Client: What stands out at this site on archaeal Gar1, a component of the H/ACA RNA-protein complex?

Consultant: A phenylalanine on one of its strands, in a patch of mostly hydrophobic side chains bordered by charged ones.

Client: Here is the target: MLYLSSQFKKSSHLKLKNWIRLNLAYLGLSKKHAIFRARRWEKSLERIFKKTLYTEKYEEIGKIHDIFGPVKMPFISVKVQNEDFDPHGKFYAKLT

And the starting nanobody: QVQLVESGGGLAQAGGSLRLSCAASGRTDGIIMNAWFRQPPGKEREFVAAGFFRLGITYYADSVKGRFTISRDNAKNTVYLQMNSLKPEDTAVYYCAAWDPERPGRFGRFSYWGQGTQVTVSS

The predicted pose of the binder on its target:
Amino acid sequence: MLYLSSQFKKSSHLKLKNWIRLNLAYLGLSKKHAIFRARRWEKSLERIFKKTLYTEKYEEIGKIHDIFGPVKMPFISVKVQNEDFDPHGKFYAKLT
Amino acid sequence: QVQLVESGGGLAQAGGSLRLSCAASGRTDGIIMNAWFRQPPGKEREFVAAGFFRLGITYYADSVKGRFTISRDNAKNTVYLQMNSLKPEDTAVYYCAAWDPERPGRFGRFSYWGQGTQVTVSS
């Protein structure tokens, strides 16, 4: 029990390191895809392709389906699992 | 399958206007976003404008904001780029593009592309 609690705290830090915080603006829902615009983008963020997107409250939104449009501020489509997510705040992609 | 064909390019003087058209044919009902890109001489292709017309959202590159307008005529299945206050820097091959969530894309790439139309703006 104590080991699990201690390991869980360390795992929480490691799990946060396996997550990428994304600066996204939600644009709307079309054909079961949630459309976002990335306000800040760098090439290393391409690793989120096909990963799962979450709200800051760790609610699963869906799988990142495509990254398209302008190179510096692309659009990101997410095939939704949950249409009732909070569209405000921060978003996270789980890398694992 | 979707085919996109641009038209309306040509020669314009600085300060002038041109209207580009992007006629779409085939199975276009899956398209949820249309865009314009351009490739200036000796430069990489760059984003110009995008429209999610069912969402009522448009987006423009800073270099064209206030001068260019993307629009769509659903009856003609055609997307337009109205280019006003043209500058020599707007000289490029202009491409229309479309994105369909059911056709896999790649980063910075769209599902469908037109062949391009040349726009030349003289000073």

Consultant: We number each chain sequentially, without an antibody scheme. All structures and binding outcomes here are computational predictions, and none has been measured.

That phenylalanine is the target's Phe68, contacted by binder Met33, Phe52, Trp99 and Phe110. Each mutant is built on the best design so far and compared with it.

Client: What happens with Phe52Val/Gly108Gln?

Consultant: It is expected to reduce affinity. Phe52 in CDR2 rests against target Ile35, Phe68 and Phe75, while the shorter valine keeps no lasting contact. In CDR3, Gly108 makes a backbone-to-backbone hydrogen bond with target Ile67, but glutamine only grazes that strand. Either loss could matter, and binder Leu55 newly reaching target Leu29 apparently doesn't compensate.

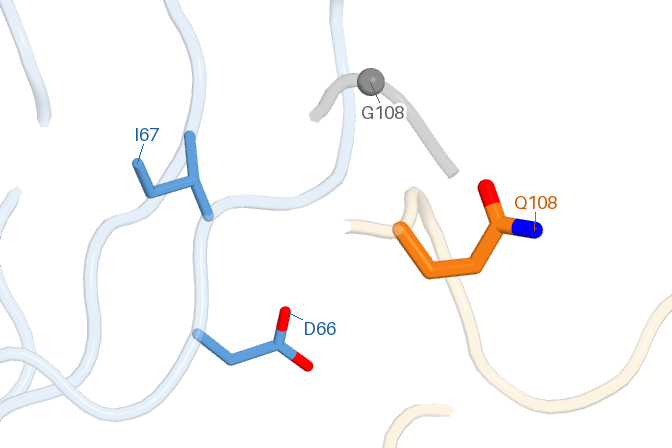
Gly108Gln near target Asp66 and Ile67, with the old binder laid onto the new pose, the old side chain gray, the new one orange and target residues blue. Only one of the repeated predictions is pictured each time, with dashes for its possible hydrogen bonds; the text follows the consensus of the predictions, so the two can differ.

Client: And Met33Trp/Trp99Tyr?

Consultant: Affinity is expected to fall, and no reliable bound arrangement emerges. Met33 in CDR1 lies against target Phe68 and Phe75, where tryptophan may be too bulky. Trp99 in CDR3 hydrogen-bonds to target Asp66 and touches Phe68 and Ser77. This pair alone can't show which change is responsible.

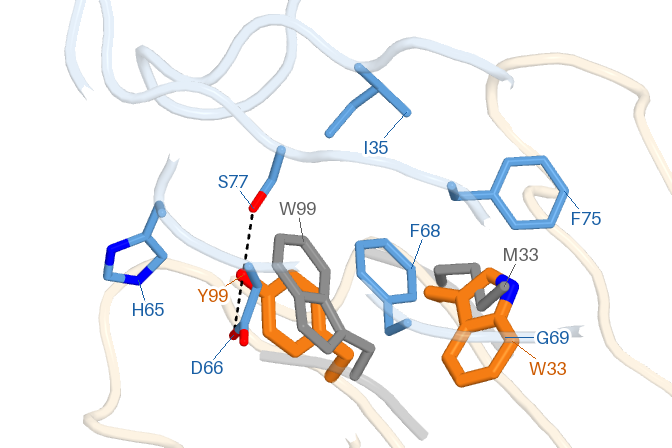
Trp99Tyr and Met33Trp with target residues including Asp66, Phe68 and Phe75.

Client: How about Gly30Gln/Phe110Val?

Consultant: Predicted affinity stays about level, so we keep the starting design. Glutamine in CDR1 brushes target Lys31, while binder Asp29 loses its backbone hydrogen bond to that lysine. Valine in CDR3 gives up Phe110's contacts with target Phe68 and Gly69. The contacts don't explain why these losses cost so little.

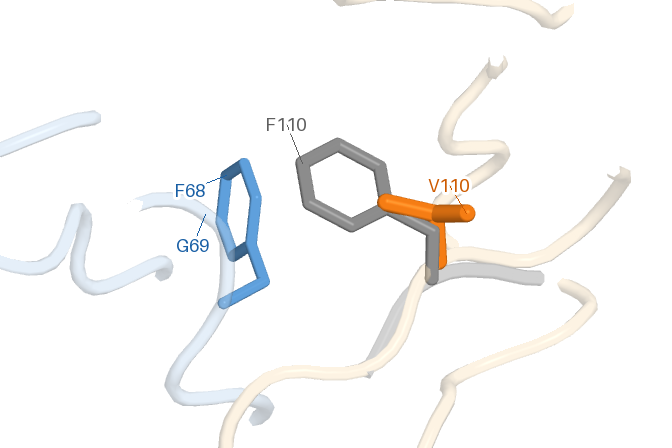
Phe110Val beside target Phe68 and Gly69.

Client: What does Gly30Lys/Ala50Leu do?

Consultant: This pair is expected to reduce affinity, and its placement is uncertain. Gly30 has no regular contact, whereas Ala50 in CDR2 sits against target Phe75. Leucine might crowd that ring, or the new lysine might be repelled by target Lys31.

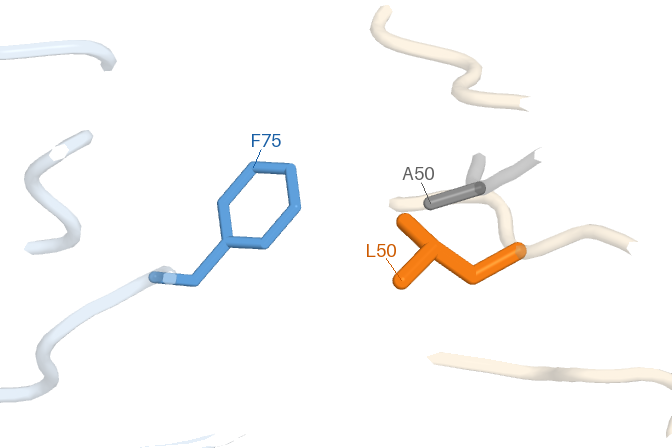
Ala50Leu beside target Phe75.

Client: Suppose we take Phe52Glu/Arg54Ala?

Consultant: Expect reduced affinity, with no dependable model of the complex. In CDR2, Arg54 only skims target Ser30, so alanine has little contact to lose. Glutamate is the likelier problem, since it would put a charge against target Ile35, Phe68 and Phe75, where burial is costly.

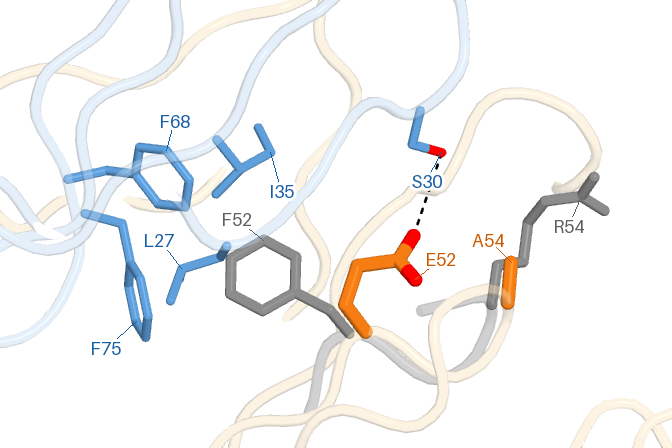
Phe52Glu and Arg54Ala with target residues including Ser30, Ile35, Phe68 and Phe75.

Client: What about Tyr59Trp/Phe107Lys?

Consultant: That is expected to lower affinity, and the binder finds no convincing position. Tyr59, at the end of CDR2, lies against target Arg37 and Phe75, and Phe107 in CDR3 against target Glu46 and Ile67. A wider ring may not fit the first spot, and lysine may cover the second poorly.

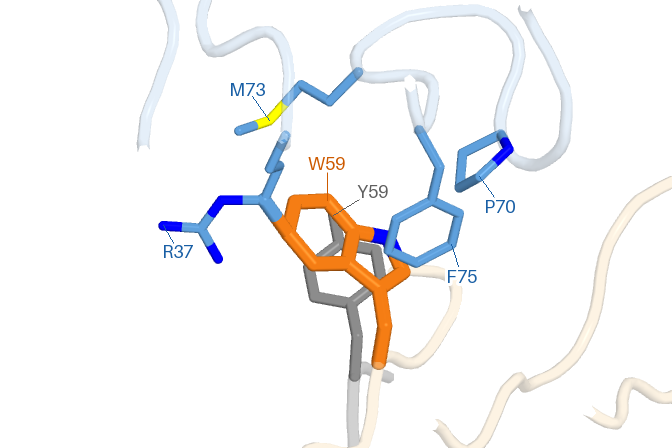
Tyr59Trp with target Arg37, Pro70, Met73 and Phe75.

Client: And Ile32Thr/Gly105Asn?

Consultant: The prediction is reduced affinity, without a trustworthy pose. Ile32 in CDR1 nestles against target Lys31 and Ile35, and threonine offers less hydrophobic surface. Gly105 in CDR3 hydrogen-bonds through its backbone to target Asp66. Their separate effects are unresolved.

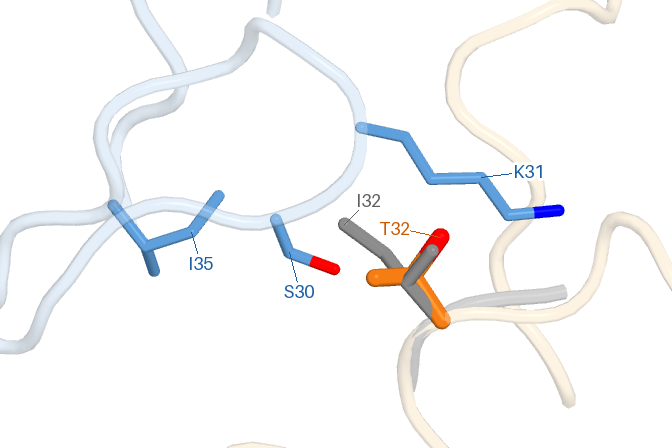
Ile32Thr near target Ser30, Lys31 and Ile35.

Client: How does Arg54Asp/Trp99Tyr fare?

Consultant: It is expected to enhance affinity and becomes the best design so far. Tyr99 keeps tryptophan's contacts with target Asp66, Phe68 and Ser77 and hydrogen-bonds to Ser77 as well as Asp66. Asp54 only grazes target Lys31, but a negative charge plausibly suits that neighbor better than arginine does. Both may help. Since Tyr99 fits here, Met33Trp looks the likelier culprit in their earlier pairing.

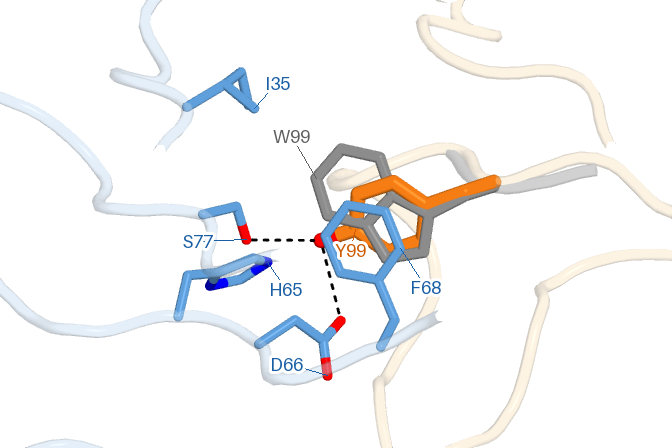
Trp99Tyr with target residues including Asp66, Phe68 and Ser77.

Client: From there, Leu55Arg/Tyr99Arg?

Consultant: A large reduction in affinity is expected, and the pose becomes unreliable. Leu55 in CDR2 lies over target Gly28, where a long, charged side chain may fit badly. Arginine at 99 could in principle pair with target Asp66, but it sacrifices the ring that rests on Phe68.

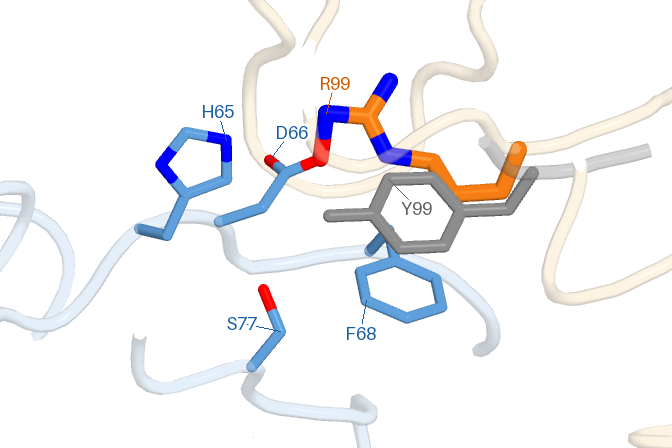
Tyr99Arg with target His65, Asp66, Phe68 and Ser77.

Client: What of Gly30Ser/Met33Asn/Phe110Tyr?

Consultant: Together they are expected to enhance affinity, so all three carry forward. Ser30 brushes target Lys31, as glycine does by now. Asn33 keeps methionine's contact with target Phe68 but loses Phe75, and Tyr110 covers target Phe68 and Gly69 as phenylalanine does. Binder Leu55 additionally reaches target Ser30 and Ile35. The loops may settle more snugly, but no single change can take the credit.

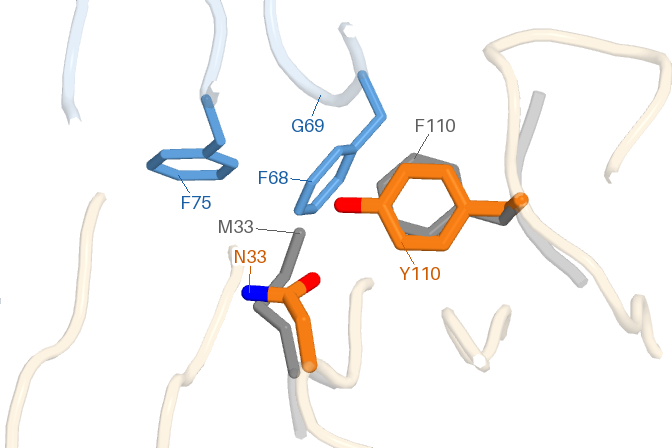
Phe110Tyr and Met33Asn with target Phe68, Gly69 and Phe75.

Client: And Ser30Gly/Arg109Ser?

Consultant: Affinity is expected to be essentially unchanged, and we keep neither. Binder position 30 grazes target Lys31 either way. Arg109 in CDR3 lies against target Ile67 and Phe68, which serine only skims. Unless the effects cancel, neither original side chain seems essential.

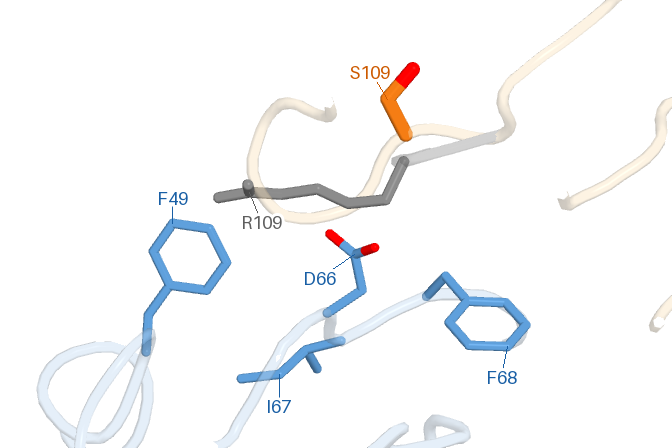
Arg109Ser with target Phe49, Asp66, Ile67 and Phe68.

Client: What happens with Ile57Leu/Phe107Ile?

Consultant: Enhanced affinity is expected, making this the best design so far. Leu57 in CDR2 meets target Leu27 just as isoleucine does. Phe107 has by now lost steady contact with the target, and isoleucine makes none either. The contacts don't account for the gain, though leucine's different branching might fit better.

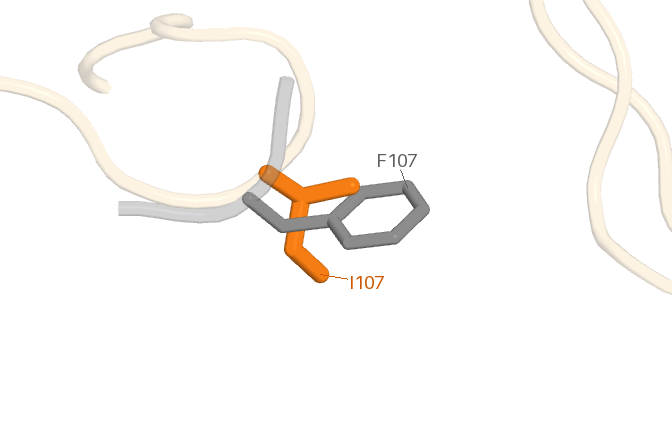
Phe107Ile, with no target residue close enough to be drawn.

Client: How about Arg103Val/Gly105Lys?

Consultant: Expected affinity is about the same, so these CDR3 changes are left behind. Position 103 makes no lasting contact with either side chain. Gly105 no longer holds on to the target, while lysine forms a salt bridge with target Asp66. The cost of shedding water and restraining a flexible side chain may offset that attraction.

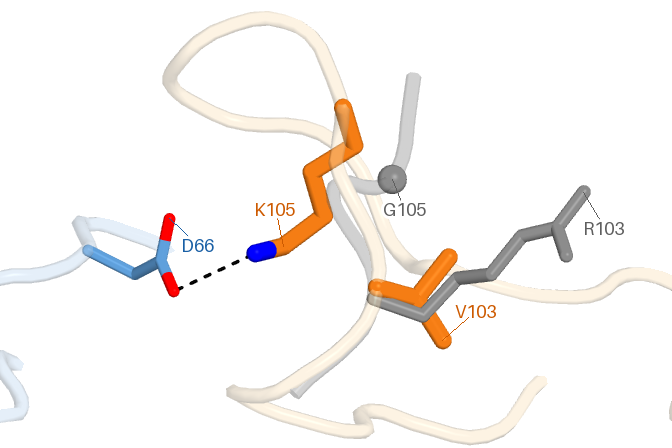
Gly105Lys and Arg103Val with target Asp66.

Client: And Phe52Ser/Tyr110Asp?

Consultant: That is expected to reduce affinity sharply, leaving no credible pose. Both changes remove rings from target Phe68, and Phe52 also covers target Ile35 and Phe75. A small hydroxyl and a charged carboxylate are probably poor partners for that hydrophobic surface.

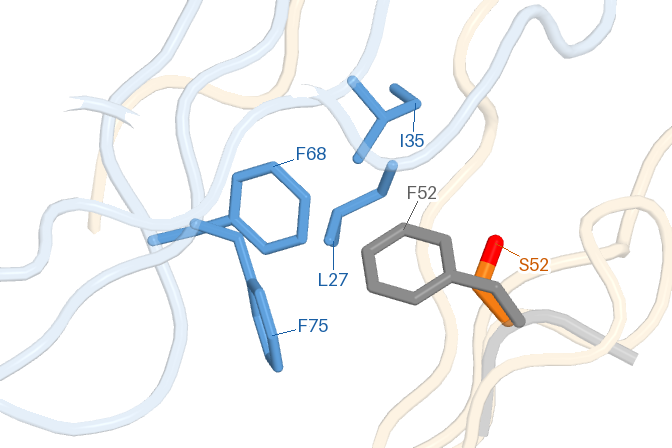
Phe52Ser, laid onto the earlier design's pose, with target Leu27, Ile35, Phe68 and Phe75.

Client: What does Ile32Pro/Leu55Thr do?

Consultant: Predicted affinity drops steeply, and the binding geometry is uncertain. Ile32 now touches target Ser30, Lys31 and Ile35, and Leu55 touches target Gly28, Ser30 and Ile35. Proline may distort CDR1 and threonine is shorter and more polar than leucine, so both could uncover the same patch.

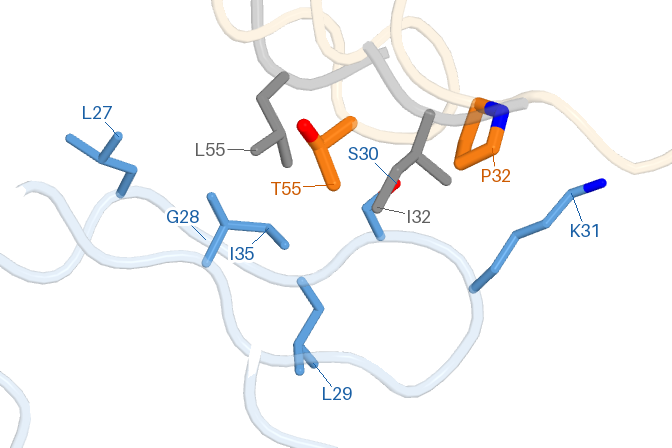
Ile32Pro and Leu55Thr with target residues including Gly28, Ser30, Lys31 and Ile35.

Client: Suppose we take Phe52Met/Arg109Gly?

Consultant: The pair is expected to reduce affinity greatly. Methionine still reaches target Ile35 and Phe75 but misses Phe68. Position 109 now only brushes target Ile67 and Phe68, as either arginine or glycine. Losing the ring-to-ring contact is a plausible cause, though glycine could also loosen CDR3.

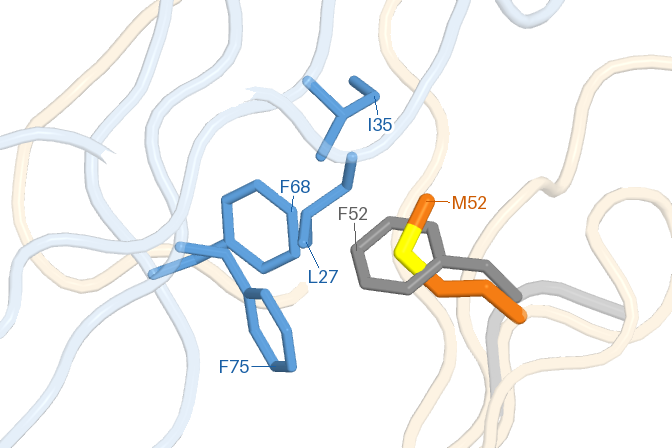
Phe52Met with target Leu27, Ile35, Phe68 and Phe75.

Client: And Phe52Met/Leu57Lys/Arg109Trp?

Consultant: Here too, much lower affinity is expected. Met52 again misses target Phe68. Lys57 still touches target Leu27, though it brings a charge to a hydrophobic neighbor, and Trp109 merely grazes Phe68. The shared methionine strengthens the case for Phe52 without isolating it.

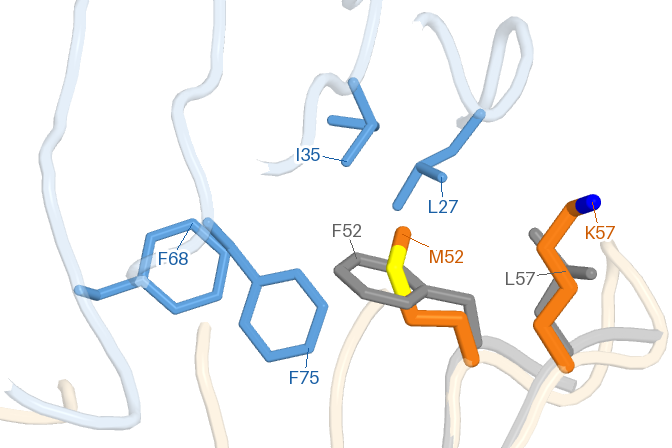
Phe52Met and Leu57Lys with target Leu27, Ile35, Phe68 and Phe75.

Client: What about Tyr59Leu/Pro101Phe?

Consultant: It is expected to reduce affinity substantially. Leu59 keeps target Arg37 and Phe75 but loses Leu27, which tyrosine now reaches. In CDR3, Phe101 retains proline's contact with target His33 and backbone hydrogen bond to His65, and adds Lys31. Binder Gly105 regains its backbone bond to target Asp66, while Tyr99 stops resting against target Ser77. Losing proline's rigidity may shift the loop, but the contacts alone don't explain so large a drop.

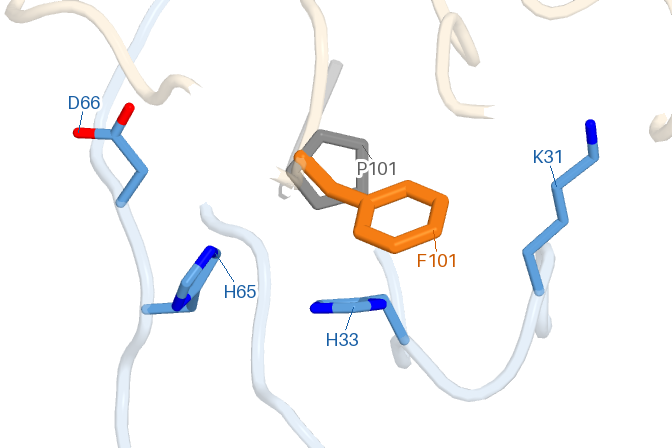
Pro101Phe with target Lys31, His33, His65 and Asp66.

Client: Which design comes out best overall?

Consultant: The one carrying Gly30Ser/Met33Asn/Arg54Asp/Ile57Leu/Trp99Tyr/Phe107Ile/Phe110Tyr. It is expected to have much higher affinity than the start, and its interface is confidently modelled, with Asp54 now forming a salt bridge to target Lys31.

Its sequence is: QVQLVESGGGLAQAGGSLRLSCAASGRTDSIINNAWFRQPPGKEREFVAAGFFDLGLTYYADSVKGRFTISRDNAKNTVYLQMNSLKPEDTAVYYCAAYDPERPGRIGRYSYWGQGTQVTVSS

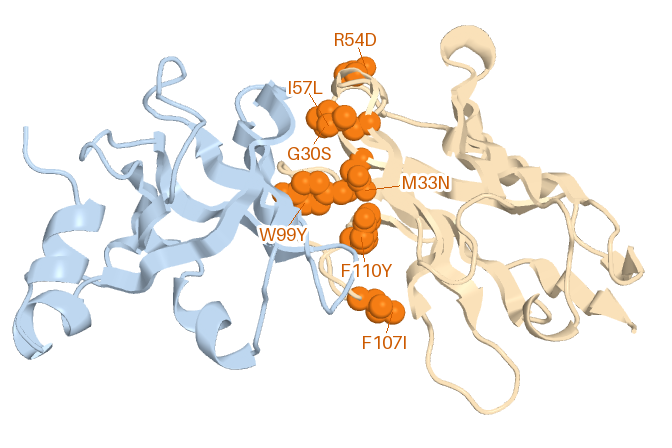
The whole final complex, with the target pale blue, the binder pale orange and side chains that differ from the start as orange spheres.

Client: So what does this target want from a binder?

Consultant: The predictions favor close, uncharged coverage of target Ile35, Phe68 and Phe75, centered on binder Phe52. Every mutant replacing that ring has lower predicted affinity, although each also carries other changes. Around it they favor aliphatic Ile32 and Leu55 against target Ser30 and Ile35, Leu57 against Leu27, and a small Ala50 against Phe75. Binder Tyr59 spans target Leu27, Arg37 and Phe75, and framework Phe47 meets target Pro70.

In CDR3 they favor Tyr99, which both covers target Phe68 and hydrogen-bonds to Asp66 and Ser77, with Pro101 beside target His33 and His65. Tyr110 sits well over target Phe68 and Gly69, though valine is tolerated there in the starting design. At the rim, an acidic residue at binder position 54 complements target Lys31.

They argue against extra bulk at binder positions 33 and 50, polar or charged replacements at 32, 52 and 55, and charge at 99 or 110, with the caution that these changes all come in combinations. An added contact is not enough by itself, since even a new salt bridge to target Asp66 comes with no predicted gain.